The target is the hydrogenase nickel incorporation protein HybF from unclassified Actinomycetota, or possibly one domain of it.

Target sequence: MHEIGITQGIIDRAREAAVQNGAERITEVHIVITPVADFTEDALQMFFTMLTEDDDLFRGAVLHADHRPVAATCQECGDEFSVEAPGPTCPKCGSFNVRLDPEAPMVQLTDVIIDEG

Starting minibinder sequence: NKKKKIRMIIYFIILFILNQILDLIDNYKISKEQKKIIIYILMIMFKIMRKYMKGSDEYKELKKLIIIIPEKLEQQ

Here is the predicted structure of the unmutated complex.
């Protein structure tokens, strides 16, 4: 249950990037969400709005989420495949014993679109 | 007027629900599935708050309470 902390981290990193580039406003924040996340885009959107609506740097900013697959390995048969949704089963043998890429993030900030004023 | 009365009714209903959720969290261990339900309820309440109360002092007060709940759930 890390939605609000993840969202705050994204906001903090976007702010750092904007400030380092002399930006007066952030107009768009782009993220990737993967099936490792056990929460919805809607929850992230809510927390983003809640945490940024009174912050002049983020006035009018839109959060864009791209849903990306994660590499996985079946622990029963060794098959390697791509997972697009939580709760995967192996496409070759039907096993639930599937390991998602341990390096895959739940959410990753990919881009910040700024307006320098 | 009617709009102000509606805002105050919504305020008291949401304040009551938020206080009940906080009391529940303080007195019981909340399961992973129950946490998801609580977050979903918060999303609905926040949408209602924005529609009827945005810009008011009541909105700011309720928003502070909504932020506390996910933090308390994470600490369990």
């Amino acid at each position: 249950m890390h939605e609000i902390g993840i969202t705050q981290g994204i906001i903090d990193r976007a702010r750092e990037a904007a400030v380092q580039n002399g930006a007066e406003r952030i107009t768009e924040v782009h993220i990737v969400i993967t099936p490792v996340a056990d929460f919805t885009e809607d929850a992230l959107q809510m927390f983003f709005t809640m945490l940024t609506e009174d912050d002049d740097l983020f006035r009018g900013a839109v959060l864009h989420a791209d849903h990306r697959p994660v590499a996985a390995t079946c622990q029963e048969c060794g098959d390697e495949f791509s997972v697009e949704a939580p709760g995967p089963t192996c496409p070759k043998c039907g096993s639930f014993n599937v390991r998602l890429d341990p390096e895959a993030p739940m959410v990753q900030l990919t881009d910040v679109i700024i307006d320098e004023g | 007027n009617k709009k102000k009365k509606i805002r105050m009714i919504i305020y008291f209903i949401i304040l009551f629900i938020l206080n009940q959720i906080l009391d529940l969290i303080d007195n019981y261990k909340i399961s992973k599935e129950q946490k998801k339900i609580i977050i979903y309820i918060l999303m609905i309440m926040f949408k209602i708050m924005r529609k009827y109360m945005k810009g008011s002092d009541e909105y700011k007060e309720l928003k502070k309470l909504i932020i506390i709940i996910p933090e308390k759930l994470e600490q369990q």

All structures and binding outcomes described here are computational predictions that experiments would have to confirm.

The first variant, Lys32→Arg/Lys54→Ala/Glu71→Leu, is expected to help binding and becomes the running best. On the binder's second helix, Arg32 keeps the salt bridge that lysine made with the target's Asp38 and also packs against that residue. Loop residue 54 gives up only a marginal contact with the target's Glu53. On the third helix, Glu71 had no lasting contact, whereas Leu71 rests against the target's Ile4. This new hydrophobic pairing and the broader arginine contact are both plausible benefits, but neither is tested alone. All three substitutions are carried forward.

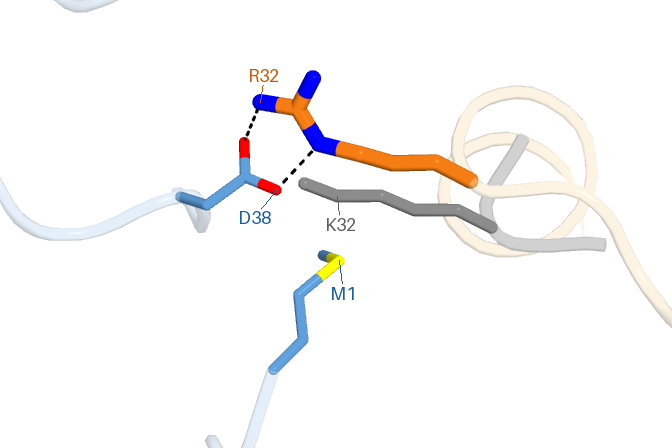
Lys32→Arg is shown with the target's Met1 and Asp38, with the old side chain in gray, the new one in orange and target residues in blue. These views use one predicted model apiece and draw its polar contacts as dashes; only those that persist from model to model count as bonds in the text.

Lys36→Arg/Met45→Leu/Glu74→Asp is expected to make little difference and is not kept. Arg36, on the binder's second helix, preserves the salt bridge to the target's Asp38, and neither methionine nor leucine at position 45 engages the target. On the third helix, the shorter Asp74 still touches the target's His2 but no longer packs against its Met1. These conservative exchanges seem to be tolerated together, although small opposing effects could cancel.

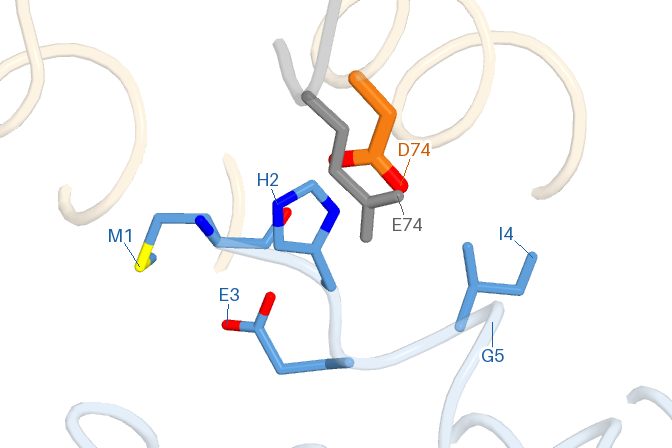
Glu74→Asp is shown with target residues Met1 through Gly5.

Arg7→Gln/Met43→Ala/Glu74→Asp is expected to hurt, so the running best stands. Position 7, on the binder's first helix, is out of contact before and after. Met43, on the second helix, lay across the target's Asp42, Ala43 and Met46, but alanine reaches only Met46. The binder's Ile39 and Leu42 pick up packing against the target's Ala43 and Met46, respectively, while its Lys63 loses a hydrogen bond to the backbone of the target's Met50. Asp74 this time touches the target's Met1 and not His2. Since Asp74 was tolerated in the previous variant, the shrunken side chain at position 43 is the likeliest cause, though it is not isolated.

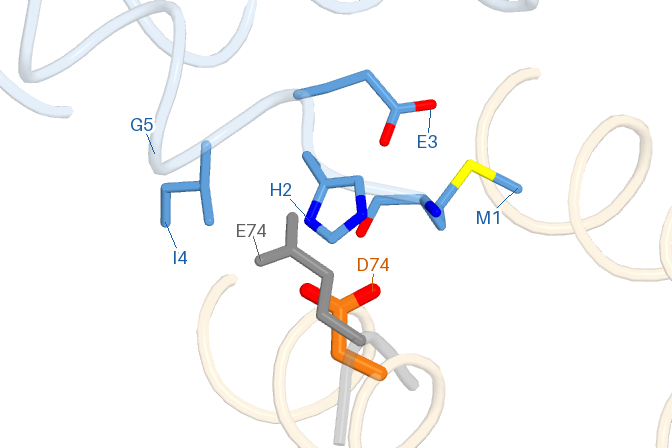
Glu74→Asp, from this variant, appears beside target residues Met1 through Gly5.

With Arg50→Ser alone, expected binding is essentially unchanged, and the substitution is not adopted. Arginine on the binder's second helix packed against the target's Thr49 and formed a salt bridge with its Glu53, and serine does neither. These contacts evidently add little, perhaps because an exposed ion pair competes with water and because the binder's Tyr59 and Lys63 also engage Glu53.

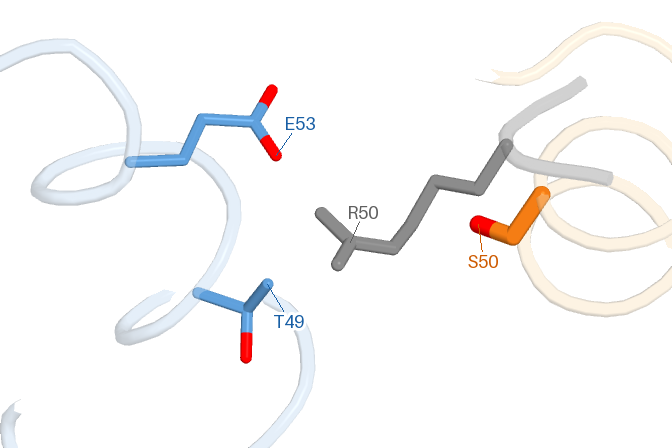
Arg50→Ser is shown with the target's Thr49 and Glu53.

Met43→Tyr/Phe46→Leu/Tyr59→Phe is expected to hurt severely and is discarded. The variant cannot be placed on the target with confidence, so only the old contacts can be described. The binder's Met43 covered the target's Asp42, Ala43 and Met46, and its Phe46 lay against the target's Met46, Thr49 and Met50. Tyr59, on the third helix, packed against and hydrogen-bonded to the target's Glu53. A rigid ring at 43, a smaller side chain at 46 and the missing hydroxyl at 59 could each contribute, and this variant cannot separate them.

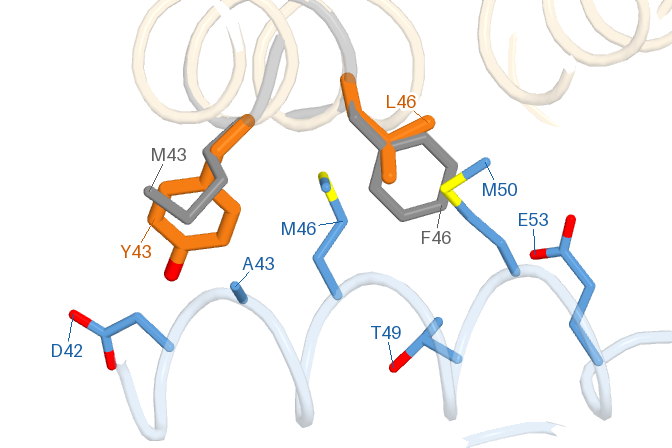
Met43→Tyr and Phe46→Leu, laid onto the earlier design's pose, are shown with the target's Asp42, Ala43, Met46, Thr49, Met50 and Glu53.

By itself, Phe46→Leu is also expected to hurt greatly, leaving the running best in place. Leucine on the binder's second helix still meets the target's Met46 and Met50 but loses Thr49. Hydrophobicity alone therefore seems insufficient. Methionine side chains pack well against aromatic rings, and the broad face of phenylalanine probably covers this patch in a way that branched leucine cannot. This substitution could explain much of the previous result, leaving the effects of Tyr43 and Phe59 unknown.

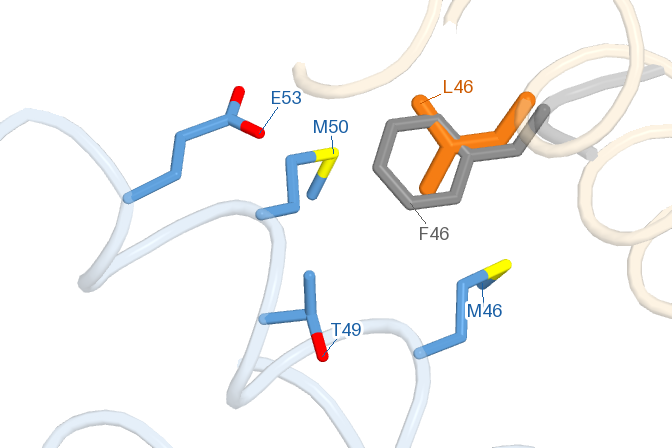
Phe46→Leu is shown with the target's Met46, Thr49, Met50 and Glu53.

The combination Phe46→Leu/Pro70→Gly/Glu74→Leu is expected to hurt badly and is dropped. Again, no reliable bound arrangement emerges. Besides replacing the ring at position 46, it alters two residues of the binder's third helix: Pro70, which touched the target's Phe47, and Glu74, which touched its Met1 and His2. Glycine offers no side chain for packing and tends to loosen helices, while leucine removes a polar group near the target's N-terminus. Because Leu46 is so damaging alone, however, neither can be judged here.

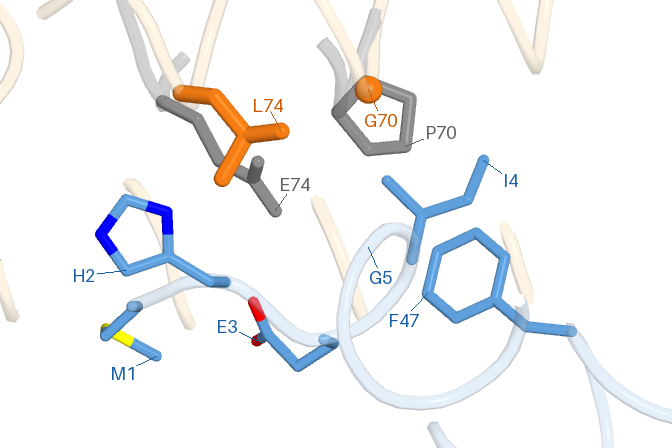
Glu74→Leu and Pro70→Gly, laid onto the earlier design's pose, are shown with target residues Met1 through Gly5 and Phe47.

Ile39→Leu/Leu42→Met/Arg50→Asn, all on the binder's second helix, is expected neither to help nor to hurt appreciably, and the running best is retained. Ile39 only grazed the target's Glu3 and Ala43, whereas Leu39 packs against its Met1, Ala43 and Phe47. Leu42 brushed the target's Met46, and Met42 settles against both Met46 and Phe47. The binder's Pro70 also gains contact with the target's Met1. Asn50 gives up the arginine's contacts, as serine did at little cost. The contacts do not explain why the added packing brings no gain.

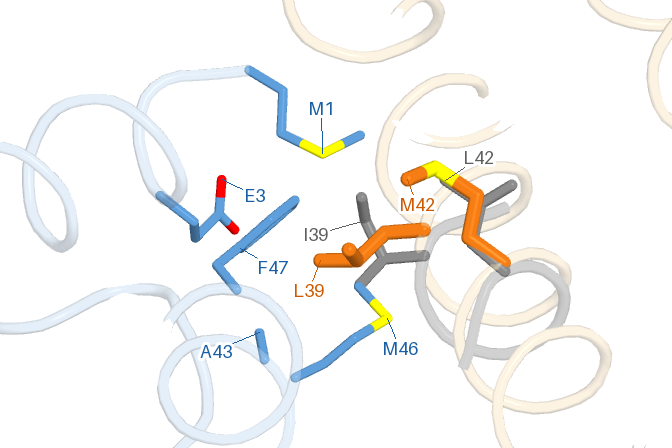
Ile39→Leu and Leu42→Met are shown with the target's Met1, Glu3, Ala43, Met46 and Phe47.

Ile67→Trp is expected to hurt substantially and is not carried forward. Isoleucine on the binder's third helix touched the target's Met50, and tryptophan extends to Ile4 and Leu51 as well. At the same time, the binder's Lys63 loses its hydrogen bond to the backbone of the target's Met50. The indole may be too bulky for this space, shifting the helix out of its preferred position even as it reaches more of the hydrophobic surface.

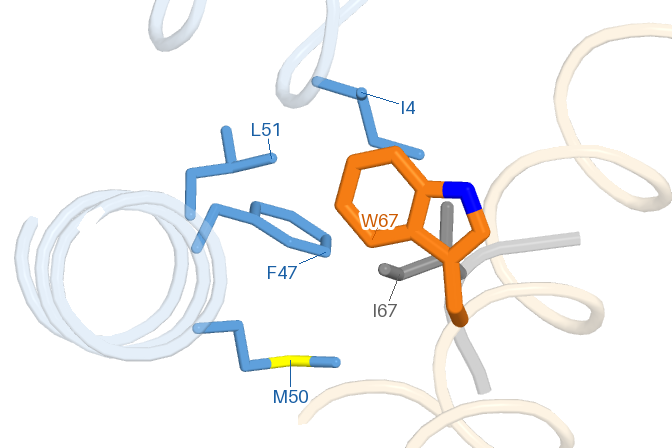
Ile67→Trp is shown with the target's Ile4, Phe47, Met50 and Leu51.

One helical turn further along, Pro70→Glu is expected to hurt and is set aside. Glutamate keeps the proline's contact with the target's Phe47 and adds one with Ile4, but it brings a negative charge close to the target's Glu3. Repulsion, together with the cost of holding a carboxylate against hydrophobic side chains, probably outweighs the extra packing.

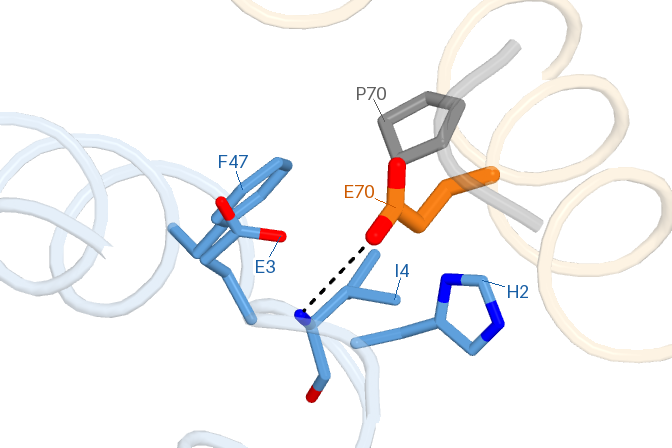
Pro70→Glu is shown with the target's His2, Glu3, Ile4 and Phe47.

Glu74→Pro is likewise expected to hurt, and the running best is unchanged. Position 74 loses its packing against the target's Met1 and His2. The binder's Gln75 takes up contact with both, and the backbone of its Pro70 forms a hydrogen bond to the target's His2, but these do not compensate. Proline cannot donate a backbone hydrogen bond, so it may distort the end of the third helix as well as removing a side chain that reached the target.

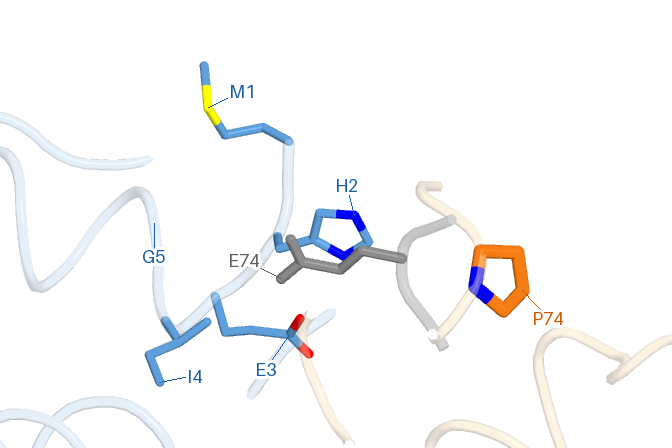
Glu74→Pro is shown with target residues Met1 through Gly5.

The charge reversal Lys36→Asp is expected to hurt and is not kept. The salt bridge from the binder's second helix to the target's Asp38 disappears, and aspartate finds no steady partner. Given that arginine was tolerated here in an earlier combination, the position appears to prefer a long, positive side chain to a short acid near an acidic target loop.

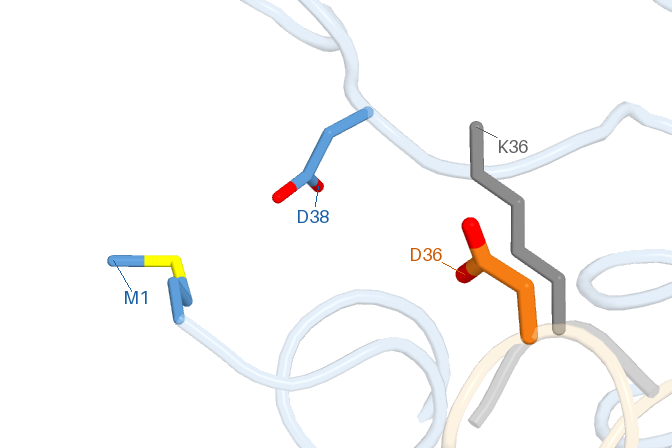
Lys36→Asp is shown with the target's Met1 and Asp38.

For Phe46→Lys, the substitution is expected to hurt severely, and the running best again stands. The ring that lay against the target's Met46, Thr49 and Met50 is gone, and the model finds no trustworthy placement for the binder. A flexible, charged side chain is presumably a poor match for this largely nonpolar patch. Together with the leucine result, this points to the binder's Phe46 as an anchor of the interface.

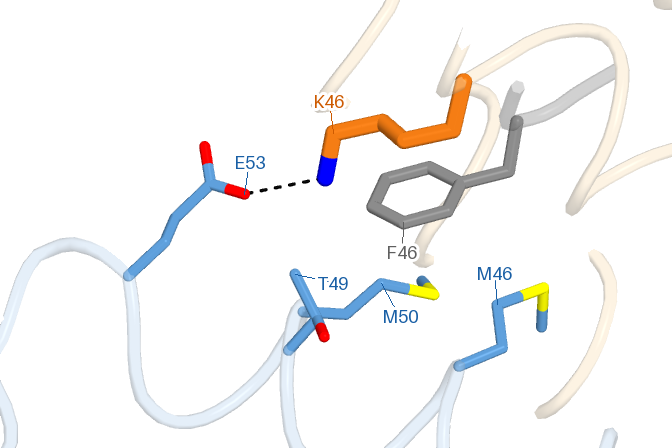
Phe46→Lys is shown with the target's Met46, Thr49, Met50 and Glu53.

Pro70→Ala is expected to help greatly, and this variant becomes the running best. Where proline touched only the target's Phe47, alanine packs against both Phe47 and Ile4. Glutamate reached the same residues yet did harm, so the advantage probably lies in being small and uncharged. Alanine also restores a backbone hydrogen-bond donor, which may let the binder's third helix run more regularly. Consistent with a better-seated helix, the binder's Glu74 now hydrogen-bonds to the backbone of the target's Glu3, Ile4 and Gly5.

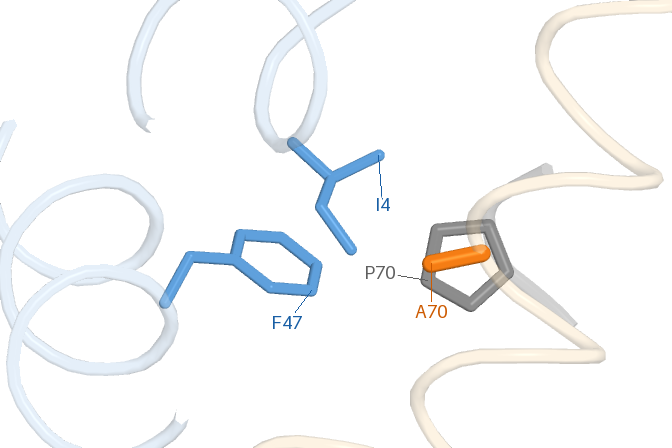
Pro70→Ala is shown with the target's Ile4 and Phe47.

Relative to this new running best, Ala70→Thr is expected to hurt, so alanine stays. Threonine keeps contact with the target's Ile4 and Phe47, but the binder's neighboring Leu71 loses its packing against Ile4. The site seems to have little spare room, and a branched, partly polar residue that is less favorable in helices may disturb the fit.

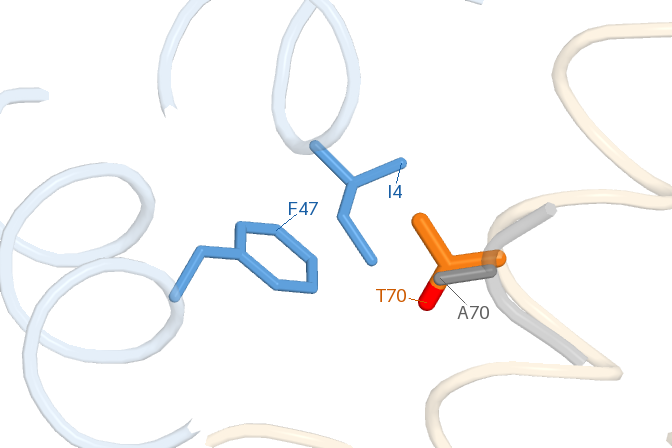
Ala70→Thr is shown with the target's Ile4 and Phe47.

Glu74→Gln is expected to leave binding about the same and is not adopted. Glutamate packs against the target's His2 and Ile4 and hydrogen-bonds to the backbone from Glu3 to Gly5, but it sits near the like charge of Glu3. Glutamine retains only the His2 packing and the hydrogen bond to Gly5. Relief from repulsion may roughly offset the lost contacts.

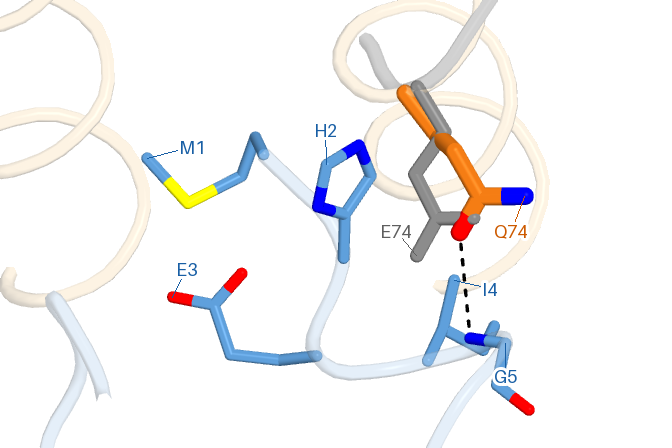
Glu74→Gln is shown with target residues Met1 through Gly5.

The best design overall carries Lys32→Arg/Lys54→Ala/Pro70→Ala/Glu71→Leu. It has a confidently modelled interface and is predicted to bind far better than the starting design.

Final sequence: NKKKKIRMIIYFIILFILNQILDLIDNYKISREQKKIIIYILMIMFKIMRKYMAGSDEYKELKKLIIIIALKLEQQ

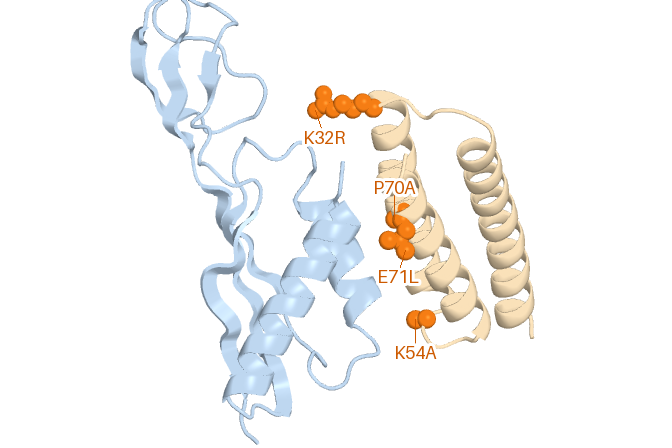
The whole final complex is shown with the target in pale blue, the binder in pale orange and side chains that differ from the start as orange spheres.

For this target, the predictions favor a closely fitted hydrophobic center. The binder's second helix should present phenylalanine at 46 to the target's Met46, Thr49 and Met50, and probably a long nonpolar residue such as methionine at 43. On the third helix, they favor small, helix-forming alanine at 70 against the target's Ile4 and Phe47, flanked by moderately sized aliphatic residues, Ile67 and Leu71.

Around this center, the favored design places the binder's Arg32 by the target's Asp38 and keeps a long basic residue at 36, which in the final model packs against the target's Met1. Its Tyr59 and Lys63 engage the target's Glu53, with Lys63 also reaching Asp54 and the Met50 backbone, although neither is tested alone. Glutamate or glutamine at 74 suits the target's N-terminal backbone, while the binder's Arg50 appears dispensable. The predictions argue against leucine or lysine at 46, tryptophan at 67, proline, glutamate or threonine at 70, proline at 74 and aspartate at 36.